Scientist: How does the starting nanobody sit on its target, a TfoX domain protein from Hyphomicrobiales?

The target is: MAVSPQFRPHVVDLLMPLGPIDTKRMFGGLSVRCAGRHFAVVIDDTLYLTSDEALRAELMARGGSVFTYAKRDRIVEAPRLVSVVEDLLEDPEALLPFARRSLEFATSGPGAVRPRSPRASA

The starting binder is: EVQLVESGGGLVQPGGSLTLSCAASGSIDIIDAMAWYRQAPGKKRELVAGIDDDGKTDYMDSVKGRFTISRDNAKNSVYLQMNSLRAEDTAVYYCAAFSFEDALRVYWGQGTLVTVSS

Co-folded model of the target and the binder:
């Protein structure tokens, strides 16, 4: 894993309006956390946001890609990790709403206005 | 959901050896990598060693050459062989499993205490 010396501080500065941002080394990359809660990762100088289906579609429409990795004999997609393109990394006003949604999805949200349907038995 | 059960902690003399084990159960197909972390009193939890599904390993600098991480896919287990133990290795050691499909979600064990003392 290689993260250039300037990329980590750039990500922290960019995301600081969400709250207290820190990073922790993990296997495969850097965990990006807000108030101690993991919501994003940096892998090979690429920021990935934890994304539900709607956020994934929007980030991909902006040019983002789903994280993929090799697992033995196949390429596997991780559809909940979607990259932030350079245009967004240079535009905090455009990025921060996406990052805030990512943080909300990655953490349990108390008092949600729209309760989810119960899971059906298989 | 993934459950991790650690074992093998204990009291050992400086220069001694100890093997930690971690067995995974539950939804093990979602596990893409496993690792050991440790937390000494008053310090933040830190990555000690990790191993991915392809067998690629990573180690913190202070344990390179002394610790070896390995896995047994048939038992869904990961091991940490700790040799040449030092007092600064004293910590609670936590097994961790990572699911890349679940946004690099980390599953944690309860921890096992390793004490290196005369």
């Amino acid at each position: 894993m290689a993260v250039s010396p300037q990329f980590r501080p750039h990500v922290v500065d960019l995301l600081m309006p969400l709250g207290p941002i820190d990073t922790k080394r993990m296997f495969g990359g850097l965990s990006v956390r807000c108030a101690g809660r993991h919501f994003a990762v940096v892998i090979d100088d690429t920021l990935y946001l934890t994304s539900d289906e709607a956020l994934r579609a929007e980030l991909m429409a902006r040019g983002g890609s789903v994280f993929t990795y090799a697992k033995r004999d196949r390429i596997v997609e991780a559809p909940r990790l979607v990259s932030v393109v350079e245009d967004l990394l240079e535009d905090p006003e455009a990025l921060l709403p996406f990052a805030r949604r990512s943080l909300e999805f990655a953490t349990s949200g108390p008092g949600a206005v729209r309760p989810r349907s119960p899971r059906a038995s298989a | 959901e993934v459950q991790l059960v650690e074992s093998g902690g204990g009291l050992v003399q400086p220069g001694g050896s100890l093997t930690l084990s971690c067995a995974a159960s539950g939804s093990i197909d979602i596990i893409d990598a496993m690792a050991w972390y440790r937390q000494a009193p008053g310090k933040k939890r830190e990555l000690v060693a990790g191993i991915d599904d392809d067998g690629k390993t990573d180690y913190m600098d202070s344990v390179k050459g002394r610790f070896t991480i390995s896995r047994d896919n048939a038992k869904n287990s990961v091991y940490l062989q700790m040799n040449s133990l030092r007092a600064e290795d004293t910590a609670v050691y936590y097994c961790a499993a990572f699911s890349f499909e679940d946004a690099l979600r980390v599953y944690w064990g309860q921890g096992t205490l390793v004490t290196v003392s005369s």

Colleague: The structures and binding effects here are model predictions, not experimental findings. Numbering is sequential along each chain, not by an antibody scheme.

The binder's CDR3 lays Phe98, Phe100 and Leu104 across a hydrophobic target surface including Met26, Phe27, Val41, Phe67, Tyr69 and Leu81. CDR1 hydrogen-bonds to target Tyr69 and Lys71, while CDR2 rests against target Phe27.

Scientist: What do Gly50→Ser and Thr57→Val do in CDR2?

Colleague: They are predicted to weaken binding, so the starting design stays. Both original residues only graze target Phe27, and the candidate has no reliable pose. Position 50 may lack room for a side chain, but neither mutation is tested alone.

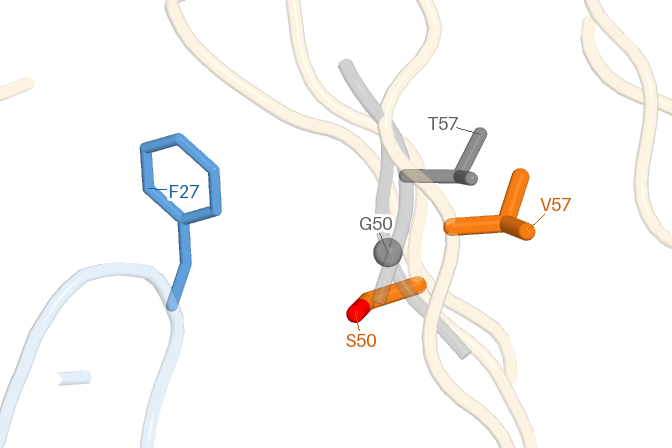
Gly50→Ser and Thr57→Val near target Phe27, with old side chains gray, new ones orange and target residues blue. These views use one predicted model apiece and draw its polar contacts as dashes; some don't hold up in repeat predictions, and the text doesn't count them.

Scientist: And Asp32→Val in CDR1?

Colleague: Predicted binding is essentially unchanged, and Asp32 stays. Valine still touches target Tyr69 but loses the hydrogen bond to it and the salt bridge to target Lys71. Binder Asp53 pairs with that lysine instead, perhaps compensating.

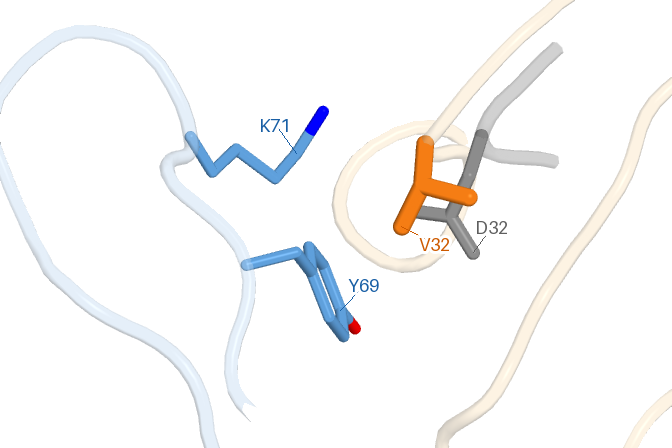
Asp32→Val beside target Tyr69 and Lys71.

Scientist: What about Val106→Phe in CDR3?

Colleague: This candidate is more likely to bind, by the model, and becomes the best design so far. Valine has no steady contact, whereas the larger ring reaches target Met26. That hydrophobic packing plausibly outweighs a lost hydrogen bond between binder Ala103's backbone and target His38.

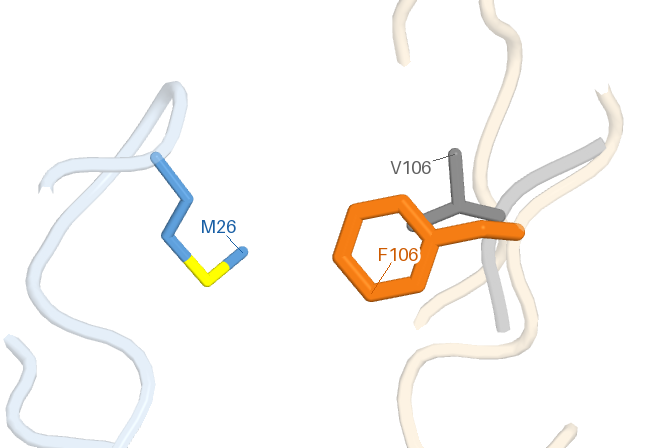
Val106→Phe beside target Met26, with the old binder overlaid on the new pose.

Scientist: Suppose Ile30→Pro, Asp52→Phe, Asp58→Ser and Leu104→Arg come together?

Colleague: Predicted binding is sharply reduced, with no dependable pose, and all four are dropped. Leu104 nestles against target Met26, His38, Val41 and Leu81, where burying arginine's charge is probably costly. Serine also cannot keep Asp58's salt bridge to target Arg25, so the blame may be shared.

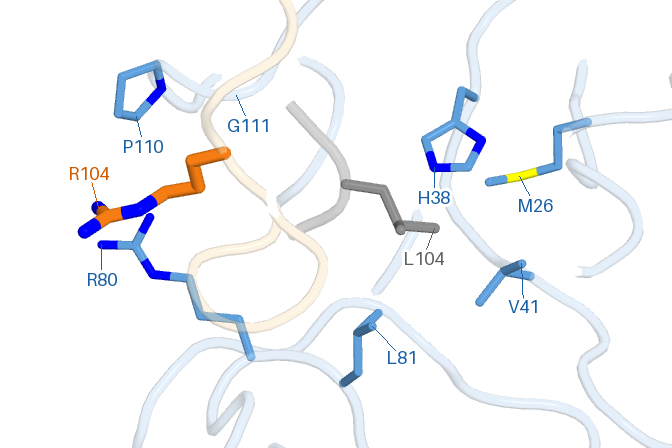
Leu104→Arg overlaid on the earlier pose, near target Met26, His38, Val41 and Leu81.

Scientist: How about Leu104→Asn with Arg105→Ser in CDR3?

Colleague: The pair is computed to be unfavorable and is set aside. Asparagine gives up leucine's packing and merely brushes target His38. Arg105 has little contact to lose, so a small polar residue facing the hydrophobic patch is the likelier cause.

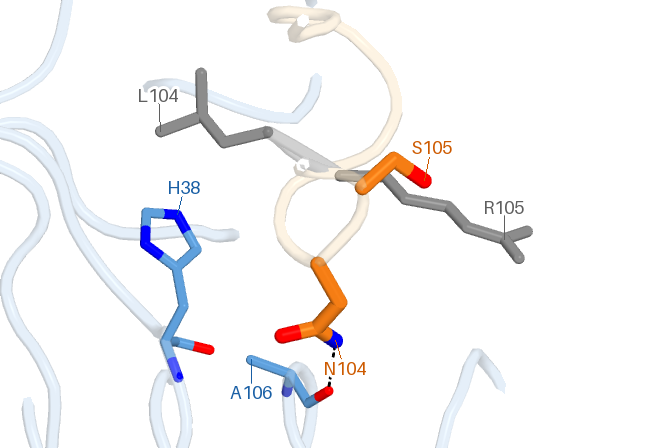
Leu104→Asn and Arg105→Ser near target His38 and Ala106, with the old binder overlaid on the new pose.

Scientist: And Asp52→Phe with Arg105→Asp?

Colleague: That candidate is less likely to bind, by the model, and is not kept. Phe52 adds target Gly28 to the existing Phe27 contact, and Asp105 forms a salt bridge with target Arg114. But binder Leu104 loses target His38 and Val41, and binder Asp53 loses target Lys71, which may cost more.

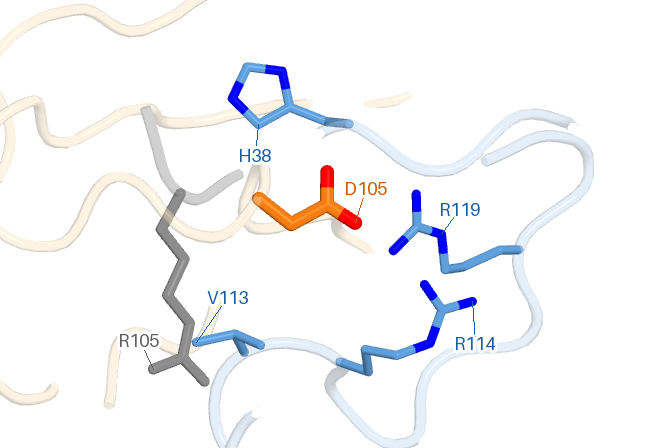
Arg105→Asp near target His38, Val113 and Arg114, with the old binder overlaid on the new pose.

Scientist: What comes of Asp53→Trp in CDR2 and Phe100→Tyr in CDR3?

Colleague: They are computed to be about neutral, and neither is adopted. Tryptophan lies against target Lys71 and Arg72, trading a salt bridge with the latter for packing. Tyrosine preserves the ring contacts with target Phe67 and Tyr69.

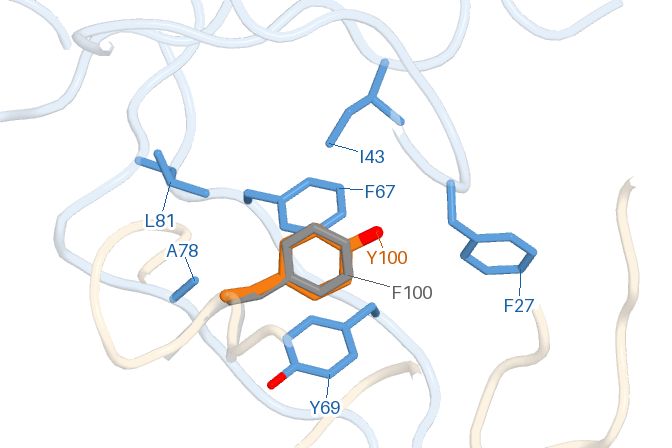
Phe100→Tyr among target Phe67, Tyr69 and Leu81.

Scientist: And Asp53→Gln with Phe100→Val?

Colleague: These are predicted to weaken binding greatly and are discarded. No trustworthy pose emerges. Glutamine removes the charge that pairs with target Arg72, but tryptophan does too, so suspicion falls on valine, probably too short to replace a ring against target Phe67 and Tyr69.

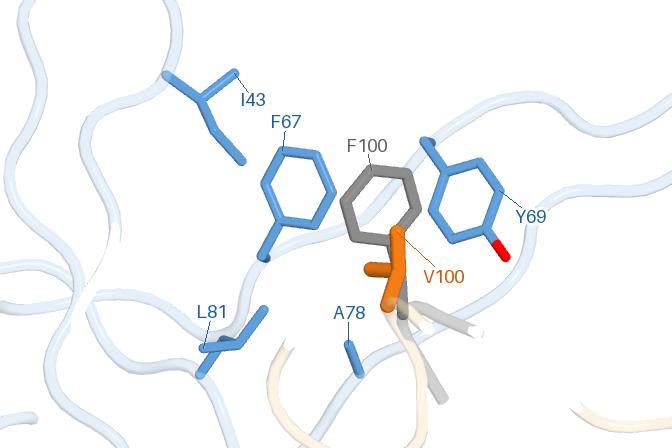
Phe100→Val near target Phe67, Tyr69 and Leu81.

Scientist: What happens with Asp29→Glu and Phe100→Ile?

Colleague: Predicted binding is reduced, so neither carries forward. Isoleucine reaches target Phe67, Tyr69 and Ala78, but the pose shifts. Binder position 29 loses its backbone hydrogen bond to target Lys71, and binder Asp32 leaves target Tyr69. New polar contacts elsewhere apparently fail to make up for this.

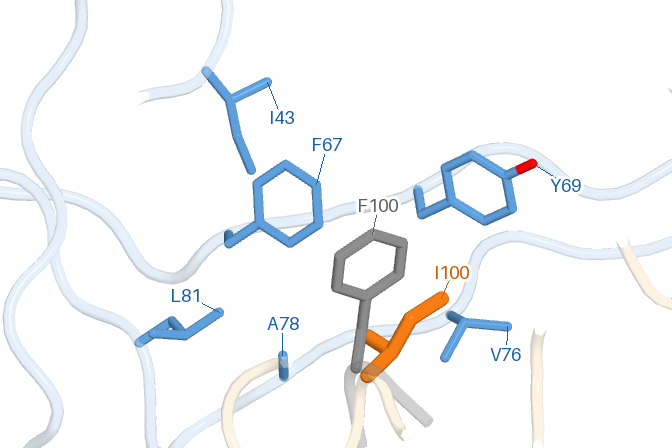
Phe100→Ile beside target Phe67, Tyr69 and Ala78.

Scientist: How do Asp32→Ile, Gly50→Leu, Asp58→Thr and Phe100→Arg fare?

Colleague: The set is computed to be strongly unfavorable and is dropped. Without a credible pose, the cause is uncertain. It removes acidic partners for target Lys71 and Arg25, adds bulk at binder position 50, and puts a charge where a ring meets target aromatics.

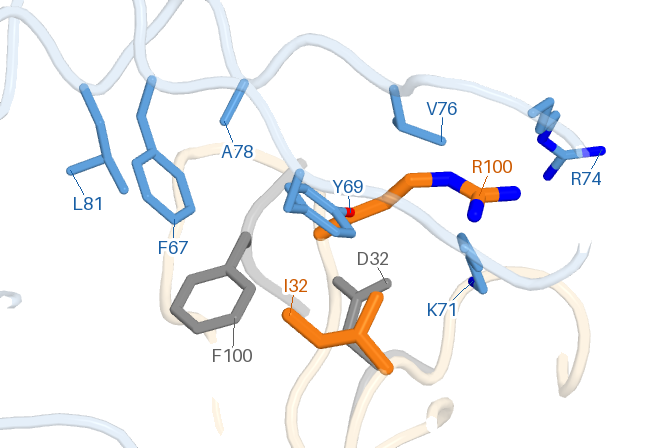
Phe100→Arg and Asp32→Ile overlaid on the earlier pose, near target Phe67, Tyr69 and Lys71.

Scientist: And Asp58→Glu, Phe100→Tyr, Glu101→Gln and Arg105→Tyr?

Colleague: Predicted binding is improved, and all four join Phe106 in the best design so far. Glu58 stays on target Phe27 and exchanges the Arg25 salt bridge for a hydrogen bond to target Gly28's backbone. Gln101 swaps packing against target Val76 for a hydrogen bond to target Glu77's backbone. Tyr100 adds target Leu81 to its contacts, while Tyr105 only skims target Ala112. The new bonds and packing may all help, but no single mutation can take the credit.

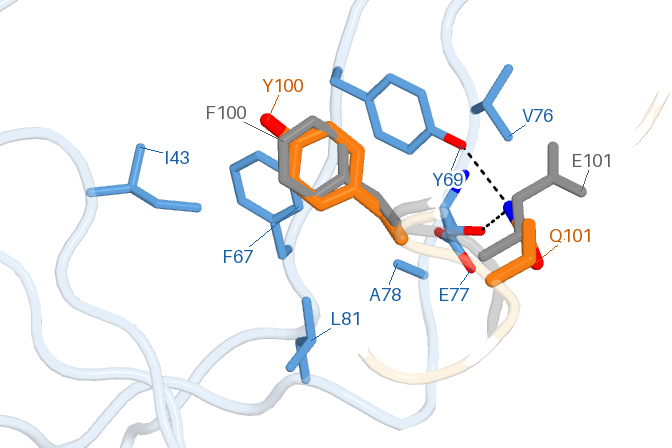
Phe100→Tyr and Glu101→Gln near target Phe67, Tyr69, Glu77 and Leu81.

Scientist: What about Asp102→Glu and Leu104→Ile in CDR3?

Colleague: They are predicted to strengthen binding, and both are kept. At this stage Leu104 contacts target Met26 and Val41, whereas isoleucine also reaches His38 and Leu81. Position 102 goes from no steady contact to grazing target Val113, so a better fit of isoleucine's branched shape is the more plausible explanation.

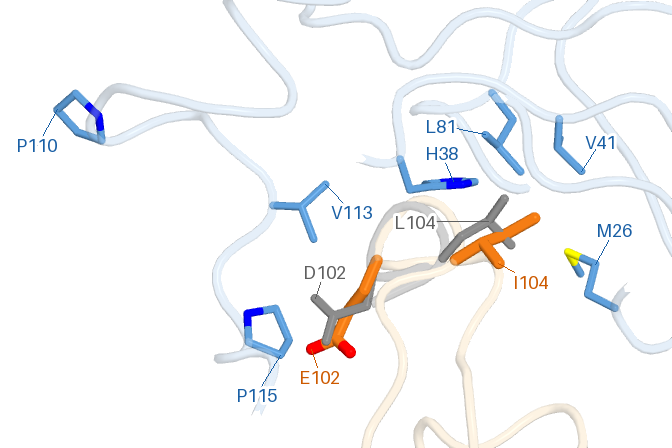
Leu104→Ile and Asp102→Glu near target Met26, His38, Val41, Leu81 and Val113.

Scientist: And Ala33→Ile in CDR1 with Asp52→Ser in CDR2?

Colleague: This pair is computed to be favorable and gives the best design so far. Both positions touch target Phe27 before and after, so the contacts alone don't explain it. More hydrocarbon and less charge may suit that ring.

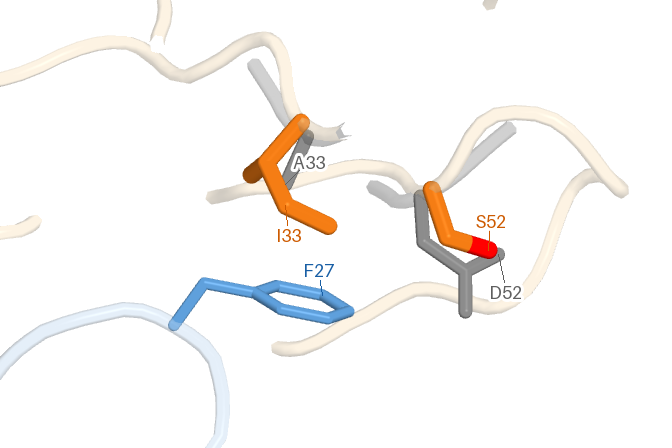
Ala33→Ile and Asp52→Ser around target Phe27.

Scientist: What do Tyr59→Lys and Ile104→Met do?

Colleague: The candidate is far less likely to bind, by the model, and is rejected. Position 59 loses its backbone hydrogen bond to target Arg25, and lysine brings a like charge near that arginine. Methionine keeps isoleucine's contacts and adds target Ile43, but binder Tyr100 loses target Leu81. Repulsion or crowding could be responsible.

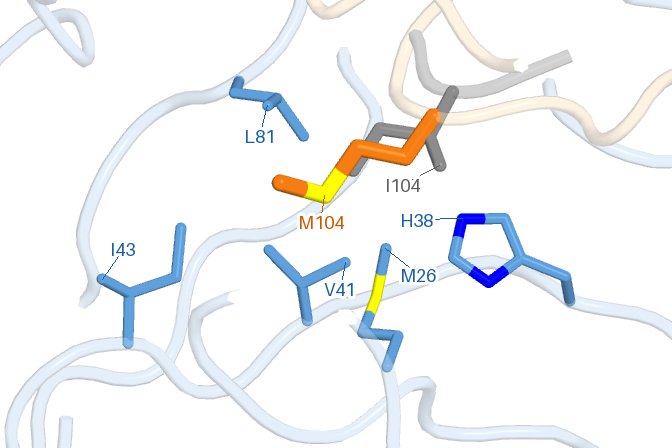
Ile104→Met among target Met26, Val41, Ile43 and Leu81.

Scientist: How about Ile51→Leu and Tyr59→Phe in CDR2?

Colleague: Predicted binding is about unchanged, so Ile51 and Tyr59 remain. Either residue at 51 hardly reaches target Phe27. Phe59 loses the backbone hydrogen bond to target Arg25, suggesting that this bond is dispensable.

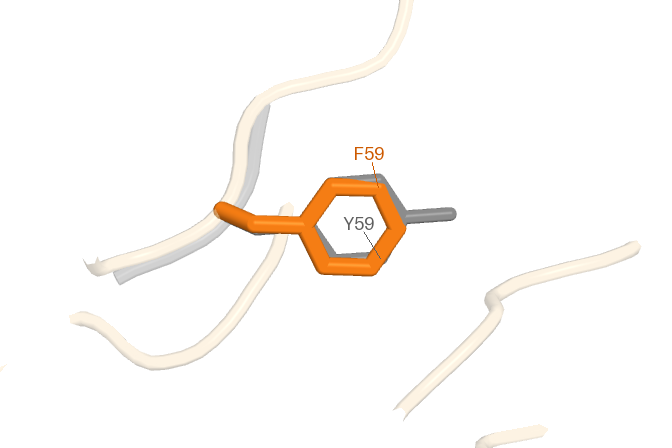
Tyr59→Phe, with no target residue close enough to be drawn.

Scientist: And Ile30→Leu, Lys56→His, Tyr59→His and Tyr100→Arg?

Colleague: Predicted binding is greatly reduced, and none is kept. Arg100 retains target Tyr69 but loses Phe67 and Leu81. Binder Ile31 and Asp32 lose their bonds to target Lys71, and His59 lets go of target Arg25. Positions 30 and 56 have little contact either way, so losing the ring at 100 is a likely contributor.

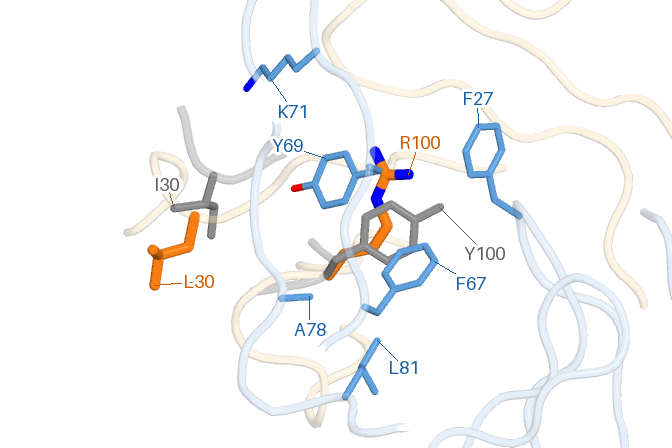
Tyr100→Arg and Ile30→Leu near target Phe67, Tyr69, Lys71 and Leu81.

Scientist: Which design is best overall?

Colleague: The one carrying Ala33→Ile, Asp52→Ser, Asp58→Glu, Phe100→Tyr, Glu101→Gln, Asp102→Glu, Leu104→Ile, Arg105→Tyr and Val106→Phe. By the model, it is far more likely to bind than the start, and its interface is confidently predicted.

Its sequence is: EVQLVESGGGLVQPGGSLTLSCAASGSIDIIDIMAWYRQAPGKKRELVAGISDDGKTEYMDSVKGRFTISRDNAKNSVYLQMNSLRAEDTAVYYCAAFSYQEAIYFYWGQGTLVTVSS

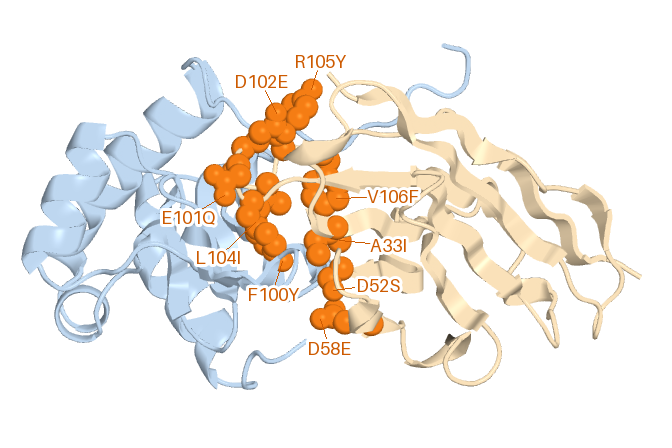
The final complex, with the target pale blue, the binder pale orange and side chains that differ from the start as orange spheres.

Scientist: So what does this target want from a binder?

Colleague: The predictions favor a hydrophobic center. That means an aromatic ring at binder position 100 against target Phe67 and Tyr69, isoleucine or leucine at 104 against target Met26, Val41 and Leu81, and phenylalanine at 106, the only gain isolated by a single mutation, although its Met26 contact does not persist in the final design. Binder Ile33, Ser52, Glu58 and Phe98 surround target Phe27.

Around that center, they favor hydrogen bonds from CDR1 to target Tyr69 and Lys71, and from binder Glu58 and Gln101 to the target's backbone. They disfavor candidates with aliphatic or charged residues at 100, polar or charged residues at 104, a side chain at 50, or Lys59 together with Met104. Those warnings all come from combined mutations, so each remains an inference.